# Fitting a nanobody to a helical surface of a Marinomonas protein

The nanobody in this run covers a mostly helical surface, where acidic side chains flank a patch of leucines, on an HTH araC/xylS-type domain-containing protein from Marinomonas ushuaiensis. Every structure and binding effect described here is a prediction, not a measurement.

Target: MSLMSNWLDATENKEVDNIKPESRRVYQFRDLMASDEVLTMSLSGISNQLGMSSATLQRNAHEHLNMSVTQFLRIRRLELAKKALYQDGVSIIDAALLAGYNHSSNFTTAFKRQFGVSPTEAYRLSM

Starting nanobody: QVQLQESGGGLVQPGGSLRLSCAASGRTSSYIVMGWFRQAPGKGREFVASIFRSSGRTDYTDSVKGRFTISRDNAKNTMYLQMNNLKPEDTATYYCARAYLPLPDSSRSGLIHWGQGTQVTVSS

Predicted structure:
Amino acid sequence: MSLMSNWLDATENKEVDNIKPESRRVYQFRDLMASDEVLTMSLSGISNQLGMSSATLQRNAHEHLNMSVTQFLRIRRLELAKKALYQDGVSIIDAALLAGYNHSSNFTTAFKRQFGVSPTEAYRLSM
Amino acid sequence: QVQLQESGGGLVQPGGSLRLSCAASGRTSSYIVMGWFRQAPGKGREFVASIFRSSGRTDYTDSVKGRFTISRDNAKNTMYLQMNNLKPEDTATYYCARAYLPLPDSSRSGLIHWGQGTQVTVSS
């Protein structure tokens, strides 16, 4: 209950102890969606881990993320690809694969929409 | 450039223990998962254990569950594999690895970075 969560107790979060199960699931949803593990999970895996139906999962995503789970995860993977380009100098082909794209044209479009620069510009800056 | 260096291997009798370490140097922090793989002579490289950098969530291959424990110290940029109750079939070269995603396909790309390996031999 509270003991690896002693930090929660120390931060005066006694409200958490009284949270209804549905509110606790929303808290767990936010926590999972912010984690790195979620980037490797299927939608059904996410639903199962949170104890949510597909419909409930999508409702929470729209309410709390303002987008679908799929779109959120693609943005998260685009952020990881950007870091890999800037920090590690990975190839654009590898960055596209990391972001979940089979073809670099779709990756380039999505990357530029999200970050305002093309992957080629980001790769050049890492040089 | 990232470099991974394994240490802690050696010769041990069945039932013994070893602790492997993997120290990373370099400036990258883009990976999200770390792990150990092993390769016995004449066989392919197989997954042993993994740990997510941020959450610490772990996964193990079935043959080592209950005997091996993976851990990490993010401040030291180091990963560990505690190996207890070692068996002759654990004999292999053990490789540490870091990856952006723990995907089988990433093992053939620049998305996974390998160490050089450390030998573990379990023999009477």

Numbering runs sequentially along each chain, without an antibody scheme. At the start, CDR1 reaches the target's D36 and D88, while CDR2 meets D36, E37 and T40. CDR3 lays Y100, L101 and L111 across the target's leucines. Each variant is built on the incumbent, the best design so far, and compared with it.

## 1. F52K

With F52K, binding is expected to drop sharply. The binder's F52, in CDR2, rests against the target's E37 and T40, but the lysine variant has no reliable pose. A positive charge beside E37 looks attractive, yet apparently cannot replace the ring's broad surface.

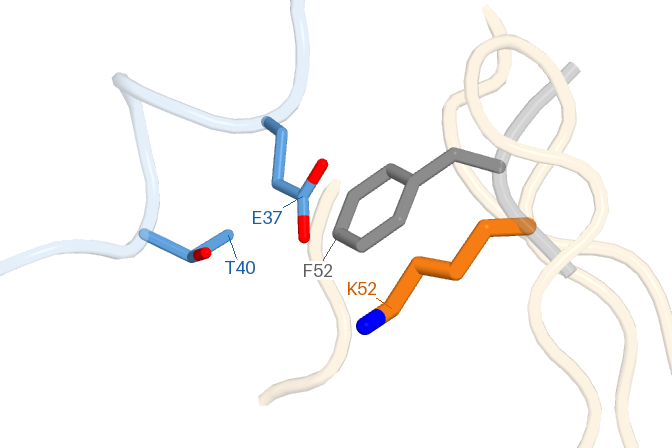
F52K near the target's E37 and T40, with the old side chain gray, the new one orange and target residues blue. Dashes in these pictures mark polar contacts in a single prediction; a bond that most other predictions lack is treated as absent in the text.

## 2. F52N

For F52N, the model expects binding to fall. Asparagine only grazes the target's E37 and loses T40, though the binder's I32 picks up L39. A small polar group probably covers too little here, so F52 stays.

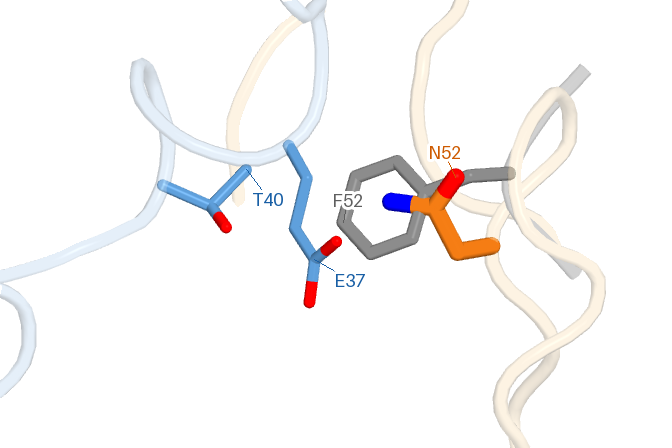
F52N beside the target's E37 and T40.

## 3. I32R and L101W

Predicted binding with I32R and L101W trails the incumbent's badly. The binder's I32 touches D36, and L101 nestles among the target's L39, L80 and L98. No dependable pose emerges. Tryptophan may crowd that hollow, but either mutation could be responsible.

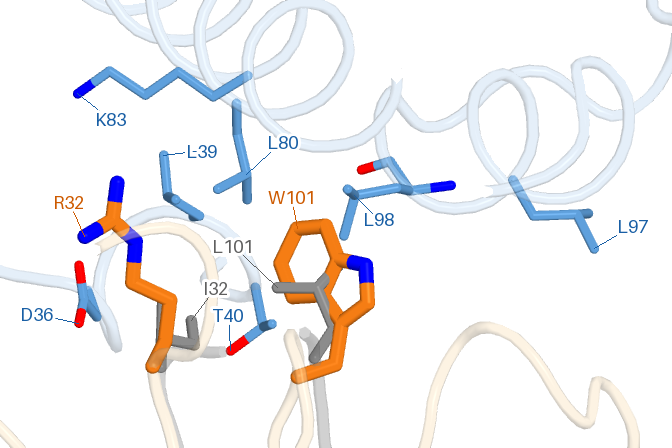
I32R and L101W with the target's D36, L39, L80 and L98.

## 4. L101F and L111Y

The L101F and L111Y variant has much lower predicted affinity. Both CDR3 leucines meet the target's L98, with L111 also touching D94 and L97. The model cannot place this variant with confidence, perhaps because one or both rings fit poorly where branched side chains sat.

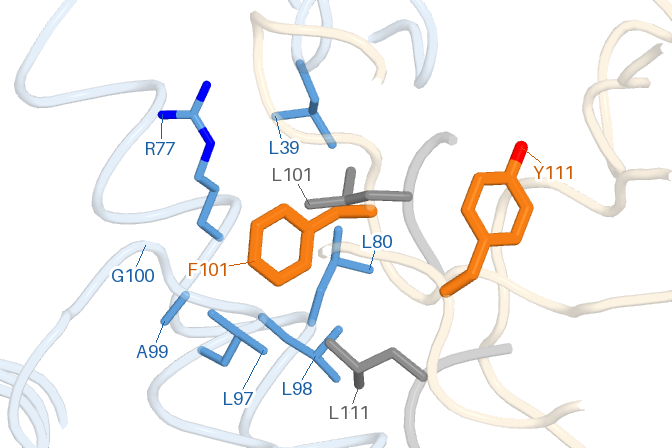
L101F and L111Y among the target's L39, L80, L97 and L98.

## 5. I32V

With I32V, modelled binding suffers. Valine still touches the target's D36, but the pose shifts, bringing the binder's R27 against Q87 and L101 against T40. Despite these additions, the shorter CDR1 side chain seems to seat the nanobody less well.

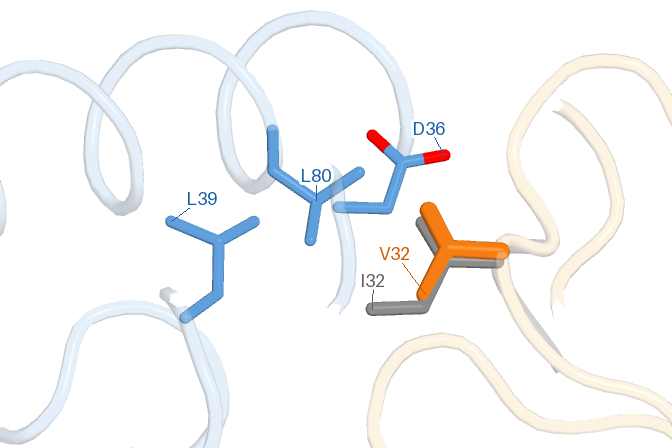
I32V near the target's D36, L39 and L80.

## 6. Y31P and F52I

Once Y31P and F52I are introduced, binding is expected to decrease. The binder's Y31 has no steady target contact, whereas F52 covers E37 and T40. The new pose is uncertain; proline could distort CDR1, or isoleucine could be a poor substitute for the ring.

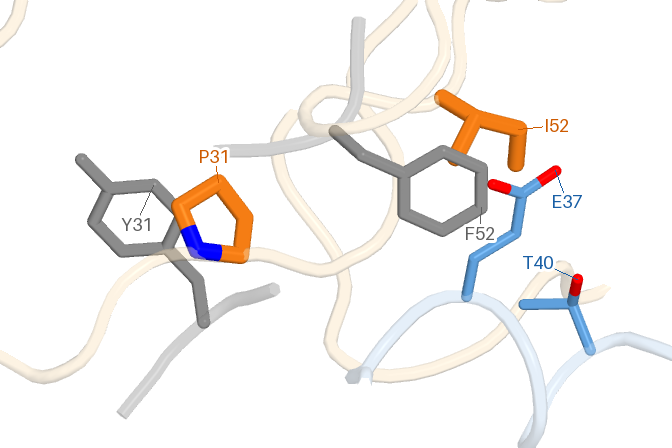
Y31P and F52I, with the target's E37 and T40.

## 7. S30I and L111K

For S30I with L111K, the model expects a steep fall in binding, and offers no trustworthy pose. Isoleucine lacks the hydroxyl of the binder's S30, which hydrogen-bonds to D88. Lysine brings charge to a position beside the target's L97 and L98. Their effects cannot be separated.

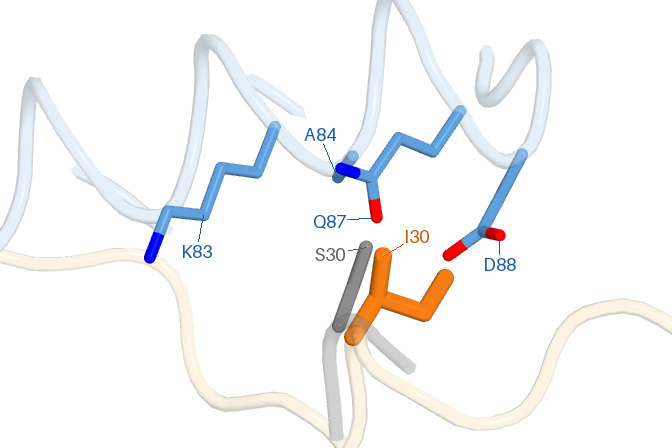
S30I laid onto the earlier pose, near the target's K83, A84 and D88.

## 8. S30M

Predicted binding with S30M resembles the incumbent's. Methionine reaches the target's L80, K83 and A84, while its backbone hydrogen-bonds to D88. This CDR1 position evidently has room and can do without serine, but the incumbent stands.

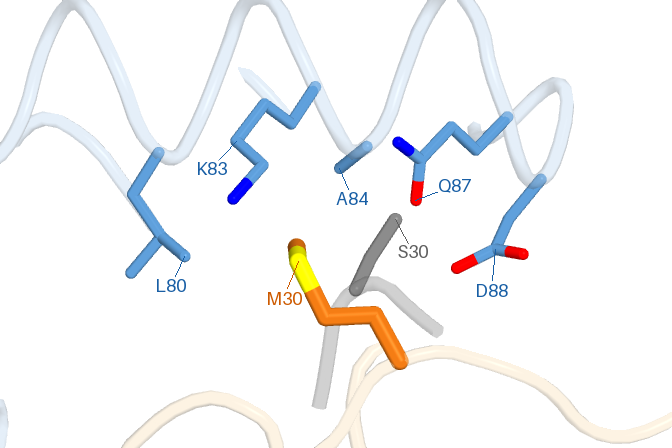
S30M beside the target's L80, K83, A84 and D88.

## 9. R57N

The R57N variant has similar predicted affinity. In CDR2, a salt bridge to the target's E37 becomes a hydrogen bond, with the side chains still touching. The charge pairing seems to add little, and R57 remains for now.

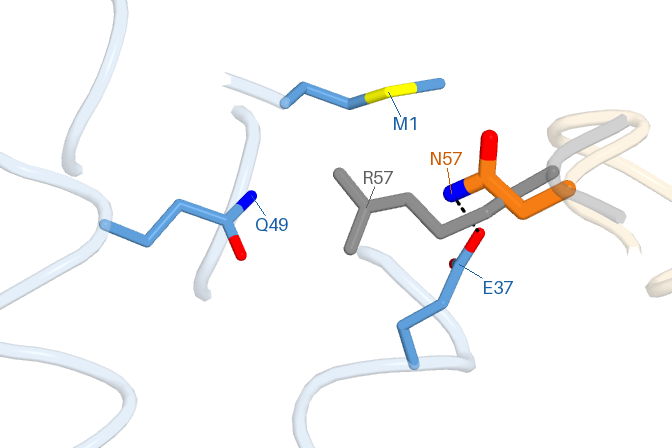
R57N with the target's E37 and Q49.

## 10. S30Y

With S30Y, modelled binding improves. Tyrosine lies against the target's L80 and K83, hydrogen-bonds to D36 and holds D88 through its backbone. Elsewhere, the binder's R27 bonds to the Q87 backbone and L111 gains V90, while S54 releases D36. A ring with a polar tip plausibly suits this mixed surface, and S30Y joins the incumbent.

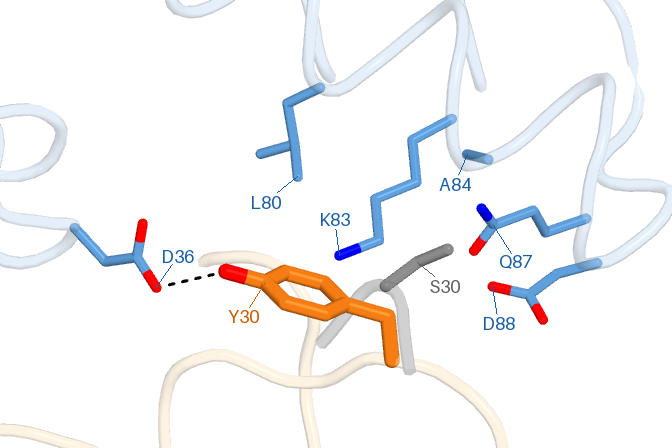
S30Y among the target's D36, L80, K83 and D88.

## 11. Y30R and L103Q

Once Y30R and L103Q are combined, binding is expected to decrease greatly. The binder gives up its new ring and a CDR3 leucine that skims the target's R77 and L97. No convincing pose results. Arginine might be repelled by the target's K83, though glutamine could also be at fault.

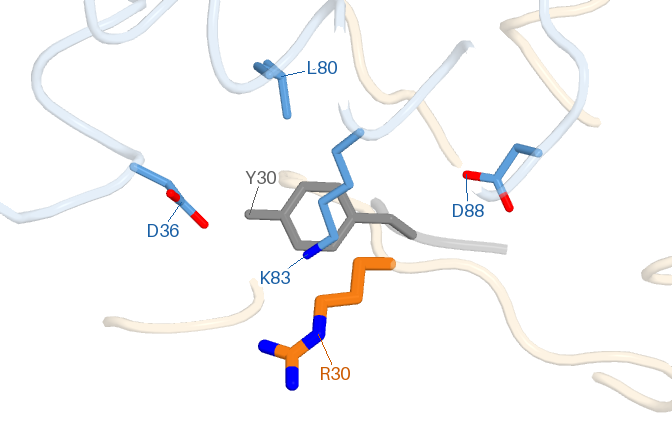
Y30R laid onto the earlier pose, with the target's D36, L80, K83 and D88.

## 12. R53W

For R53W, the model expects binding to fall. Neither side chain at this CDR2 position steadily touches the target. The binder's L111 loses V90, but the contacts offer no clear explanation.

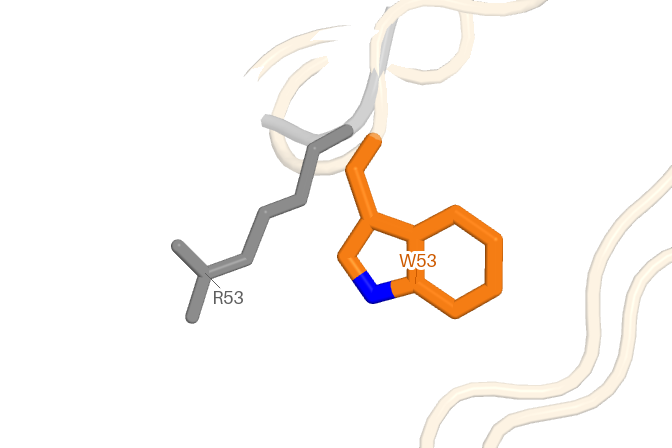
R53W, with the old binder laid onto the new pose and no target residue close enough to draw.

## 13. R27F and L111F

Predicted binding with R27F and L111F lags far behind the incumbent's, and the pose is unresolved. Phenylalanine cannot make a side-chain hydrogen bond to the target's Q87 backbone in place of R27. At binder position 111, it may also be too bulky against V90, D94 and L98.

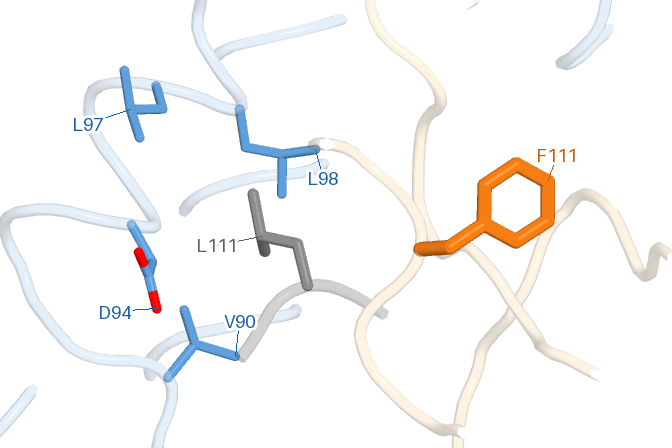
L111F laid onto the earlier pose, near the target's V90, D94, L97 and L98.

## 14. F52L and L111I

The F52L and L111I variant has far lower predicted affinity. The binder's L52 keeps E37 but loses T40, and I111 leaves L98 and only brushes V90 and D94. Hydrogen bonds from the binder's R27 to Q87 and G110 to D94 vanish, although I32 gains L39. Both mutations stay hydrophobic, suggesting that shape matters at one or both sites.

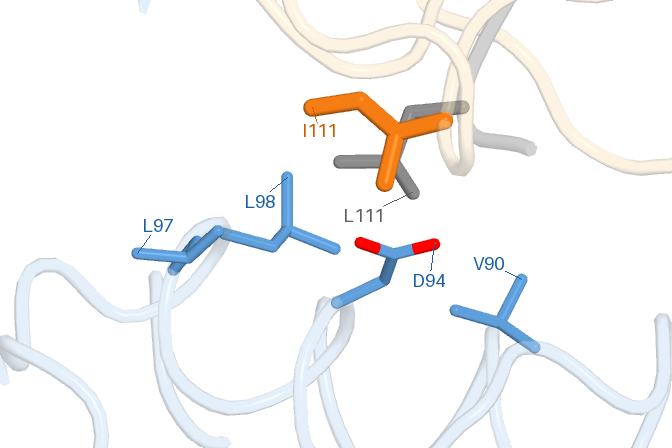
L111I beside the target's V90, D94, L97 and L98.

## 15. Y31F and P102F

With Y31F and P102F, modelled binding improves, and both are carried forward. Neither phenylalanine steadily touches the target, although P102 had met T40. The binder's L101 now contacts T40 and F52 gains D36, while Y30 loses D36 and L80, and R27 loses Q87. The loops may settle differently, but these contacts do not explain the gain or credit either mutation.

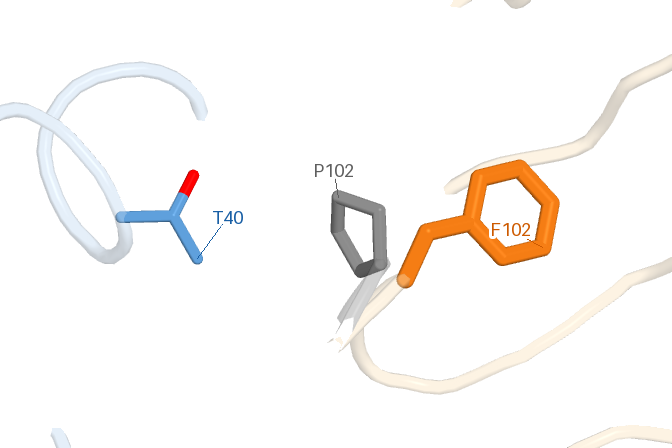
P102F near the target's T40.

## 16. R57S

Once R57S is made, binding is expected to stay level. The incumbent's R57 now touches the target's E37 without a salt bridge, and serine keeps that contact. The binder's I32 loses L80. Position 57 again looks tolerant, and the incumbent is unchanged.

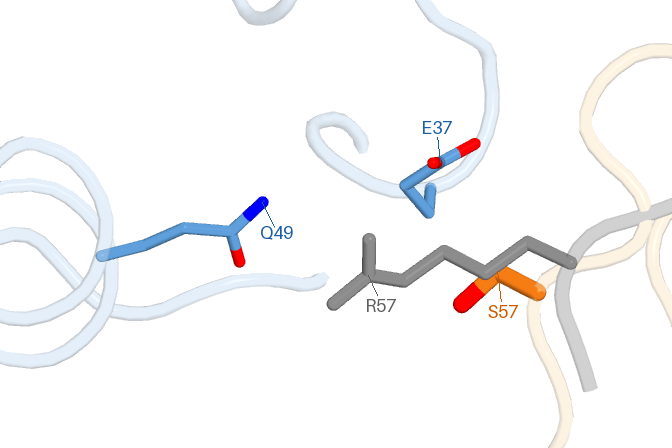
R57S with the target's E37 and Q49.

## 17. I32L and R57S

For I32L with R57S, the model expects binding to rise, and both are kept. The binder's L32 touches D36 and L80 as isoleucine did, S57 still meets E37, and L111 loses L98. Since R57S alone was neutral, I32L probably drives the gain, alone or together with serine. Its different branching may fit better, though the contacts do not show why.

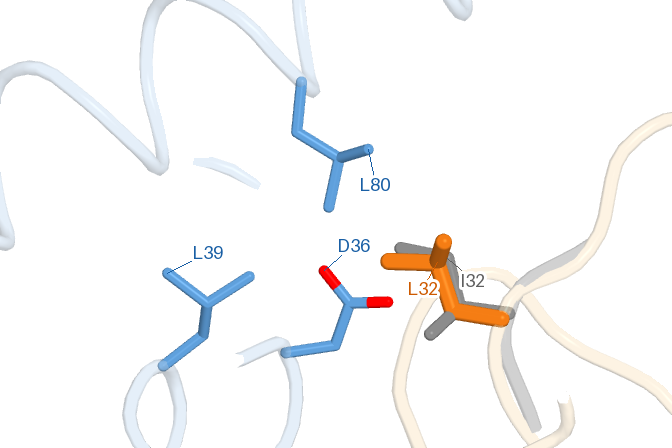
I32L near the target's D36, L39 and L80.

## What this target wants

The best design carries S30Y, Y31F, I32L, R57S and P102F. It has a confidently modelled interface and is predicted to bind far better than the starting nanobody.

Final nanobody: QVQLQESGGGLVQPGGSLRLSCAASGRTSYFLVMGWFRQAPGKGREFVASIFRSSGSTDYTDSVKGRFTISRDNAKNTMYLQMNNLKPEDTATYYCARAYLFLPDSSRSGLIHWGQGTQVTVSS

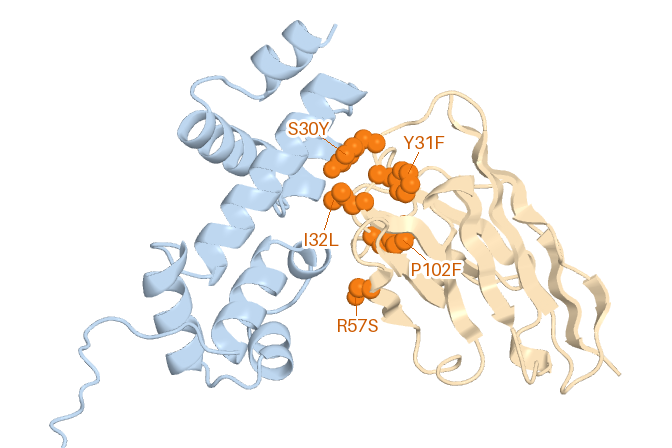
The final complex, with the target pale blue, the binder pale orange and the changed side chains as orange spheres.

The predictions favor a hydrophobic CDR3 anchored by hydrogen bonds. The binder's L101 sits among the target's L39, T40, L80 and L98, with L103 also meeting L98. Y100, never varied, covers L80, A84 and L98 and bonds to D88. L111 and the G110 backbone hold D94.

In CDR1, the model prefers tyrosine at 30, against the target's K83, and leucine at 32, against D36 and L80. In CDR2, it favors phenylalanine at 52, over D36 and E37. The binder's S55 hydrogen-bonds to E37, while position 57 accepts small polar residues.

The predictions argue against replacing the binder's F52, shortening position 32 to valine or putting tryptophan at 53. Every variant altering L101 or L111 also fared far worse, although each carried a second mutation. Despite the target's acidic residues, no variant adding positive charge helped, which suggests that close-fitting aromatic and leucine side chains matter more here.